# A minibinder for Cysteine-rich CPXCG

The target was Cysteine-rich CPXCG, from Gammaproteobacteria.

Target sequence: MNPIETLRLDCPWCAAPIDIDVDISPGNQSYVEDCQVCCAPMVVTVRLDEDPDAELLVTLAREGD

Starting binder: SRPMAEAFRREFERVLGKEAEVVARPLEHGVELRLIVREPGEPYPKIMTLTLERLESGKYRLPRAHAYGFSESEAVRAHEEFKKLLKRLN

Predicted complex (target, then binder):
């Protein structure tokens, strides 16, 4: 099963509330996505955890940081 | 609940060495905690958000966390300490 997680985050550039769809099936990953509000590039970092009580960490940072 | 939110806030401050606020928002099956750090001179705060899901047993899970404004290493360190804290609270 290839689950998609939808996360409600704030853009690190403009602080606008945005939704990010993350496909967690590839496991740990990092990629760039443009903010749908301000178009600035955001680095999305996904970390999956083996702990069943704490499964997903997503970090949203400005590219170049 | 307020005691749990305060416990996470204190742990966040310990990990980062910076003052933090916490805002709790109830969810259908849990609570959302927003941990907020305001840096002098920055237009926007840095926020780490924790989704805490309450199980029928009364124990909590932390199925999702996300952070913006923090470095990846800061977010990872905080997340690891939150997992430990959760186990102590459960």
């Amino acid at each position: 099963m290839n689950p998609i997680e939808t996360l409600r985050l704030d853009c690190p550039w403009c602080a606008a509330p945005i939704d990010i769809d993350v496909d967690i099936s590839p496991g740990n990953q990092s990629y760039v996505e443009d903010c749908q509000v301000c178009c600035a590039p955001m680095v999305v970092t996904v970390r999956l955890d083996e702990d069943p009580d704490a499964e997903l960490l997503v970090t949203l940072a400005r590219e170049g940081d | 609940s307020r005691p749990m939110a305060e416990a996470f806030r204190r742990e966040f401050e310990r990990v980062l060495g910076k003052e933090a606020e916490v805002v709790a928002r109830p969810l259908e099956h849990g609570v959302e905690l927003r941990l907020i750090v305001r840096e002098p001179g920055e237009p926007y705060p840095k926020i780490m958000t924790l989704t805490l899901e309450r199980l029928e047993s009364g124990k909590y899970r932390l199925p999702r966390a996300h952070a913006y404004g923090f470095s990846e290493s800061e977010a990872v360190r905080a997340h690891e300490e939150f997992k430990k804290l959760l186990k102590r609270l459960n």

Every structure and outcome here came from a computer prediction, and none was measured in a laboratory.

## Strand 4 and helix 2

The first variant paired R61K, on binder strand 4, with E72D, on helix 2, and was predicted to be neutral. Lys61 kept the arginine's salt bridge to target Glu55 but lost its hydrogen bond to the backbone of target Pro52. Position 72 traded packing against target Thr45 for a salt bridge with target Arg47.

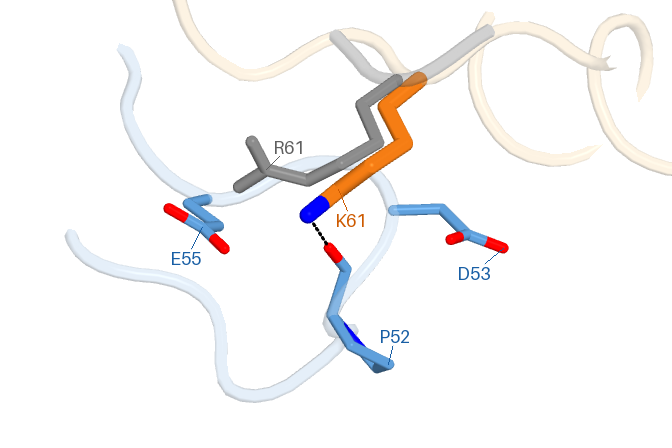
R61K beside target Pro52, Asp53 and Glu55, with the old side chain gray, the new one orange and target residues blue. These views use one predicted model apiece and draw its polar contacts as dashes; a bond that most other predictions lack is treated as absent in the text.

Farther along helix 2, E80R was predicted to weaken binding. Glu80 had formed a salt bridge with target Arg47, despite lying near the target's acidic Asp49. Reversing the charge may have repelled Arg47, although the variant could not be placed reliably enough to tell.

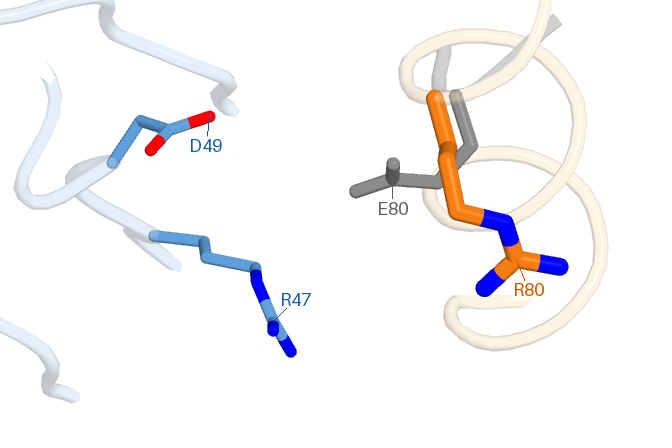
E80R with target Arg47 and Asp49.

V76Q, on the same helix, left predicted affinity about the same. Valine had rested against target Arg47, whereas glutamine only grazed target Leu57, so the valine contact seemed dispensable.

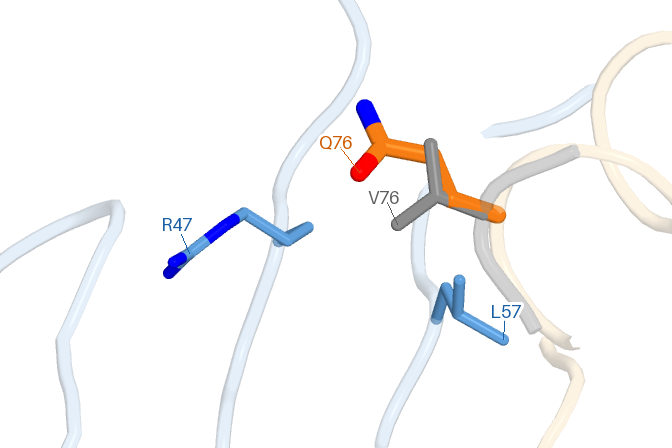
V76Q with target Arg47 and Leu57.

Next came H79L with K83F, also on helix 2, and a large predicted loss. His79 had packed against target Leu57, and Lys83 had formed a salt bridge with target Asp49. The new binding geometry was uncertain. Losing a positive charge beside an acidic loop was a plausible cause, but K83F was never tested alone.

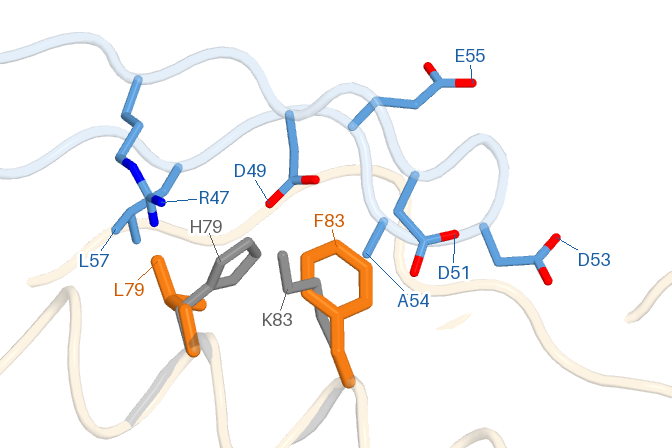
K83F and H79L, overlaid on the baseline pose, with target residues including Asp49, Asp51, Ala54 and Leu57.

## Strand 5 and its neighbours

Still on the starting design, Y68I greatly increased predicted affinity and became the baseline. Position 68 ended binder strand 5, which paired backbone to backbone with target residues 56 to 60. Tyrosine had hydrogen-bonded to target Asp10 and leaned on target Leu60; isoleucine instead nestled against the target's Leu9, Asp10 and Pro12. A compact, branched hydrocarbon apparently suited this largely nonpolar patch. Elsewhere, binder Glu42 gained a salt bridge to target Arg62, while binder Tyr44 and Ala75 reached target Trp13 and Thr59, respectively.

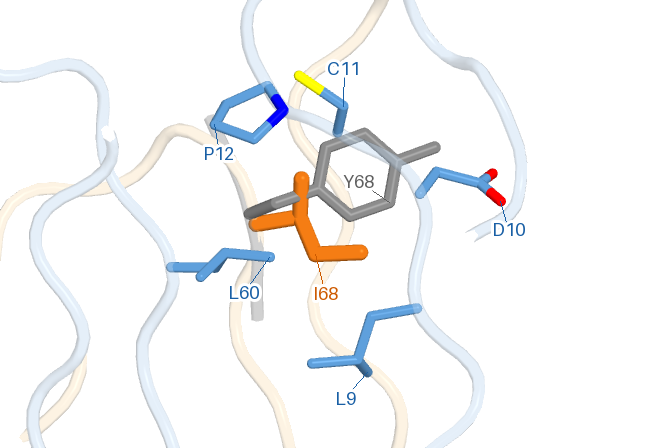
Y68I with target Leu9, Asp10, Cys11, Pro12 and Leu60.

Predicted binding was much weaker when the loop mutation E42D was combined with H79I on helix 2. Asp42 still paired with target Arg62, and Ile79 still met target Leu57, so the contacts did not explain the loss. Aspartate's shorter reach or isoleucine's branching near the helix backbone could have contributed.

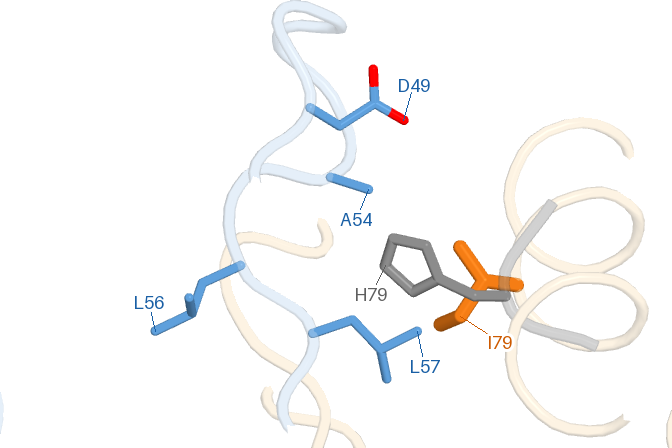
H79I with target Asp49, Ala54, Leu56 and Leu57.

A75Y, on helix 2, was predicted to be strongly deleterious. Alanine had sat against target Thr59, and the tyrosine variant yielded no dependable arrangement of the complex. There was probably too little room for a ring between the helix and the target strand.

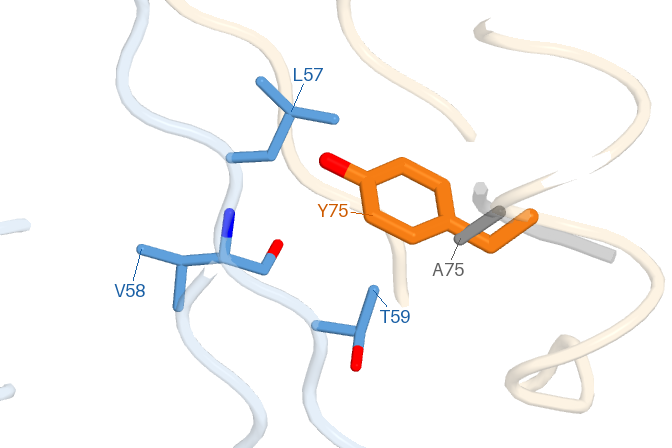
A75Y with target Leu57, Val58 and Thr59.

Back on strand 5, A67I sharply decreased predicted affinity. Isoleucine retained alanine's backbone hydrogen bonds to target Val58 and Leu60 and its contact with target Thr59, and it also touched target Leu57. Nothing in those contacts accounted for the drop, though the extra bulk may have strained a snug strand pairing.

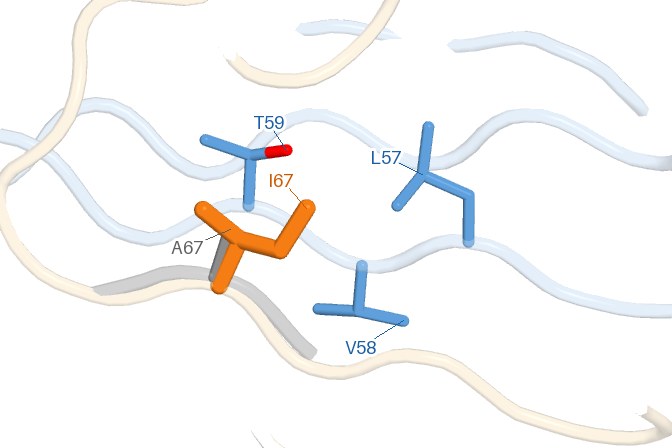
A67I with target Leu57, Val58 and Thr59.

## The loops and helices

L62H, in the loop before strand 5, was predicted to be neutral. Leucine had made a backbone hydrogen bond with target Asp53, while histidine merely brushed target Ala54 and Glu55. Neither that bond nor the leucine side chain appeared essential.

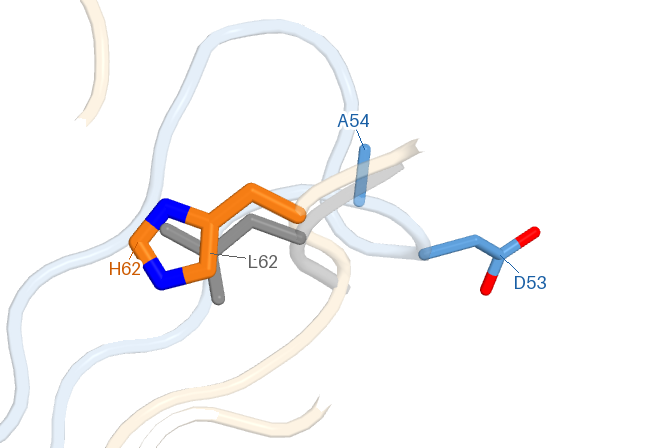
L62H with target Asp53 and Ala54.

Combining E19R, in a binder loop, with H79L brought no clear predicted gain or loss. Position 19 made no lasting contact with the target with either charge, and Leu79 took over the histidine's packing against target Leu57. That tolerance pointed toward K83F as the source of the earlier pair's loss, although the baseline had since changed.

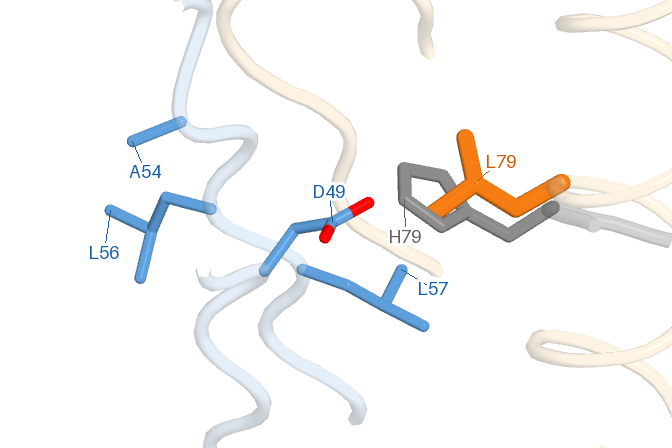
H79L with target Asp49, Ala54, Leu56 and Leu57.

With P3A, on helix 1, predicted binding was essentially unchanged. Neither proline nor alanine engaged the target consistently, and the baseline still carried only Y68I.

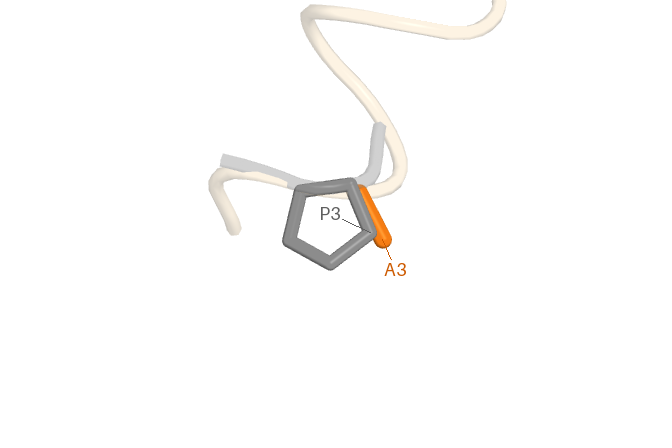
P3A, with no target residue near enough to show.

## Along the paired strands

H66V, in the middle of strand 5, was predicted to strengthen binding and joined the baseline. Both histidine and valine lay against target Leu9, and binder Ala75 shifted from target Thr59 to Leu57. That shift had also appeared in neutral and deleterious variants, so it explained little. More likely, valine helped because it favors strands and offered a small nonpolar surface to the leucine.

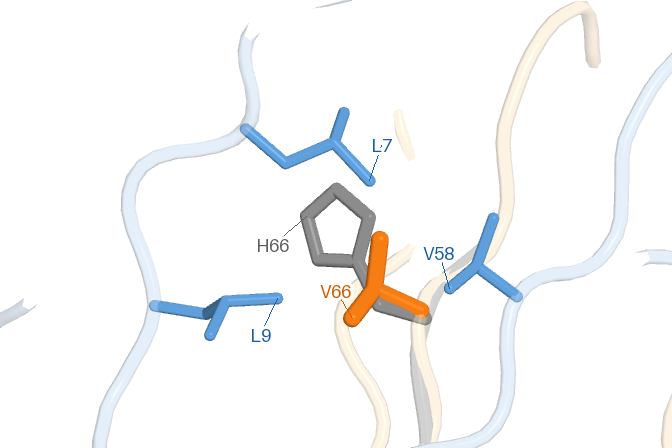
H66V with target Leu7, Leu9 and Val58.

On the same strand, R64L and A65F together gave a predicted gain, and both were carried forward. Arg64 had formed a salt bridge with target Glu5; leucine replaced it with packing against target Leu7 and Leu56. Phe65 preserved the backbone hydrogen bonds to target Leu56 and Val58 and added contact with target Leu57. The pair presumably buried more hydrophobic surface, but this variant could not apportion the credit.

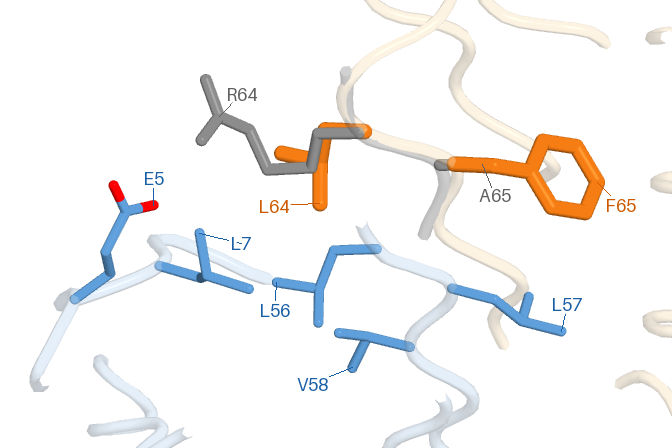
A65F and R64L with target Glu5, Leu7, Leu56, Leu57 and Val58.

At the strand's end, I68R made predicted binding far weaker. Arginine stayed against target Asp10 and Pro12 but lost the isoleucine's contact with target Leu9, and no salt bridge to Asp10 appeared. Taken with the tyrosine result, this suggested that nonpolar packing against Leu9 mattered more than offering the aspartate a polar partner.

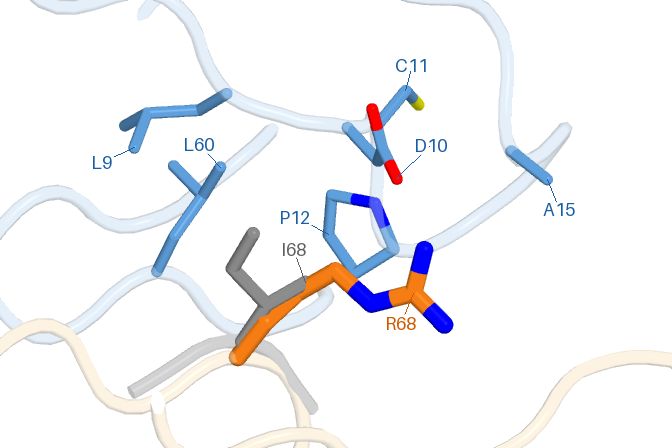
I68R with target residues including Leu9, Asp10 and Pro12.

A large predicted loss followed V66Y, in the middle of the strand. Where valine had met only target Leu9, tyrosine spread across the target's Leu7, Leu9 and Val58, so broader contact was no guarantee of a better fit. Both histidine and tyrosine ranked below valine here, perhaps because rings with polar groups sat awkwardly among these aliphatic side chains.

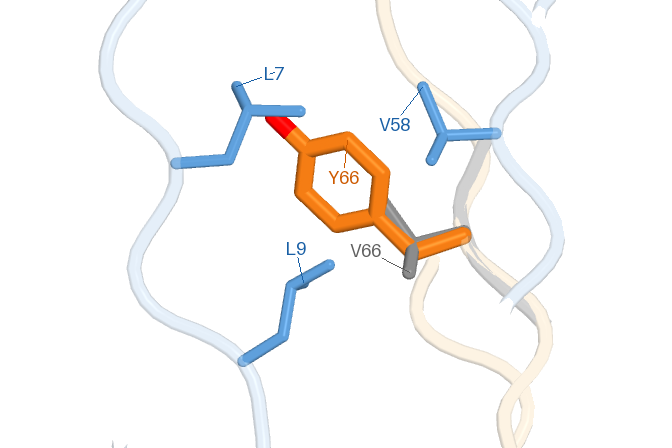
V66Y with target Leu7, Leu9 and Val58.

The reversion F65A on strand 5, combined with H79L on helix 2, was predicted to be neutral, and the baseline stood. Ala65 kept the backbone hydrogen bonds but gave up target Leu57, while Leu79 held on to Leu57 and lost target Asp49. Binder Leu64 also lost touch with target Leu7. The phenyl ring thus looked dispensable, hinting that R64L had mattered more in the earlier pair, though H79L clouded the comparison.

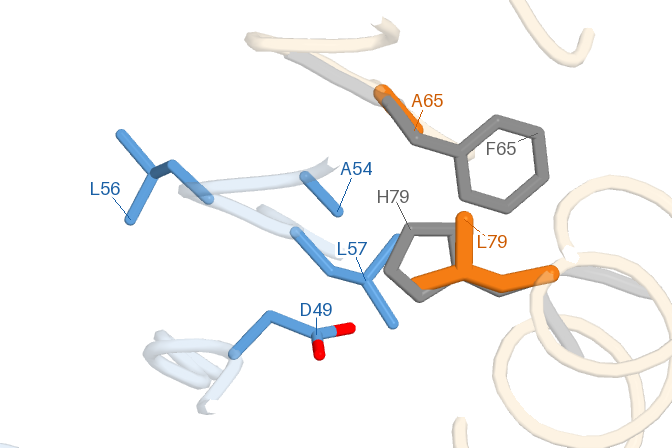
F65A and H79L with target Asp49, Ala54, Leu56 and Leu57.

## The whole interface

The best design carried R64L, A65F, H66V and Y68I, and its predicted binding was far stronger than that of the start, with a confidently modelled interface.

Final binder: SRPMAEAFRREFERVLGKEAEVVARPLEHGVELRLIVREPGEPYPKIMTLTLERLESGKYRLPLFVAIGFSESEAVRAHEEFKKLLKRLN

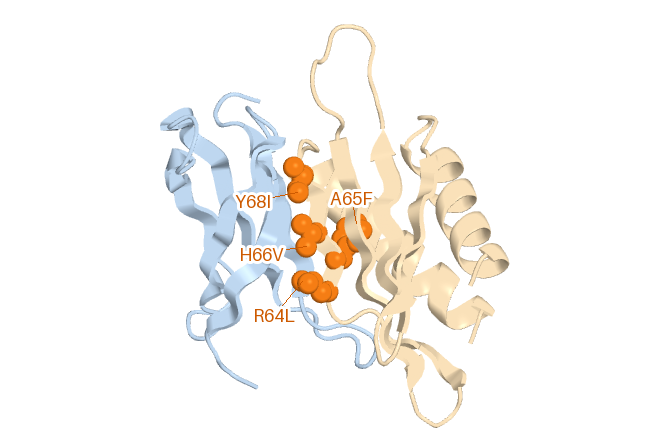
The final complex, with the target pale blue, the binder pale orange and side chains that differ from the start as orange spheres.

So what did this target want from a binder? The predictions favored a strand hydrogen-bonded to the backbone of target Leu56, Val58 and Leu60, with aliphatic side chains facing the target's Leu7, Leu9 and Pro12. On the binder, that meant isoleucine at 68 above all, valine at 66 and probably leucine at 64, while position 65 seemed to accept either alanine or phenylalanine. Positions 67 and 75, close against the target strand, fared best as alanine.

Around that core, the favored design kept binder Glu42 paired with target Arg62, histidine at binder position 79 against target Leu57 (leucine was also tolerated), and binder Lys83 and Lys87 beside the target's acidic loop. The predictions argued against added bulk at binder positions 67 and 75, polar rings at 66, tyrosine or arginine at 68, and arginine at 80. Less certainly, because each came with a second mutation, they also disfavored aspartate at 42, isoleucine at 79 and phenylalanine at 83.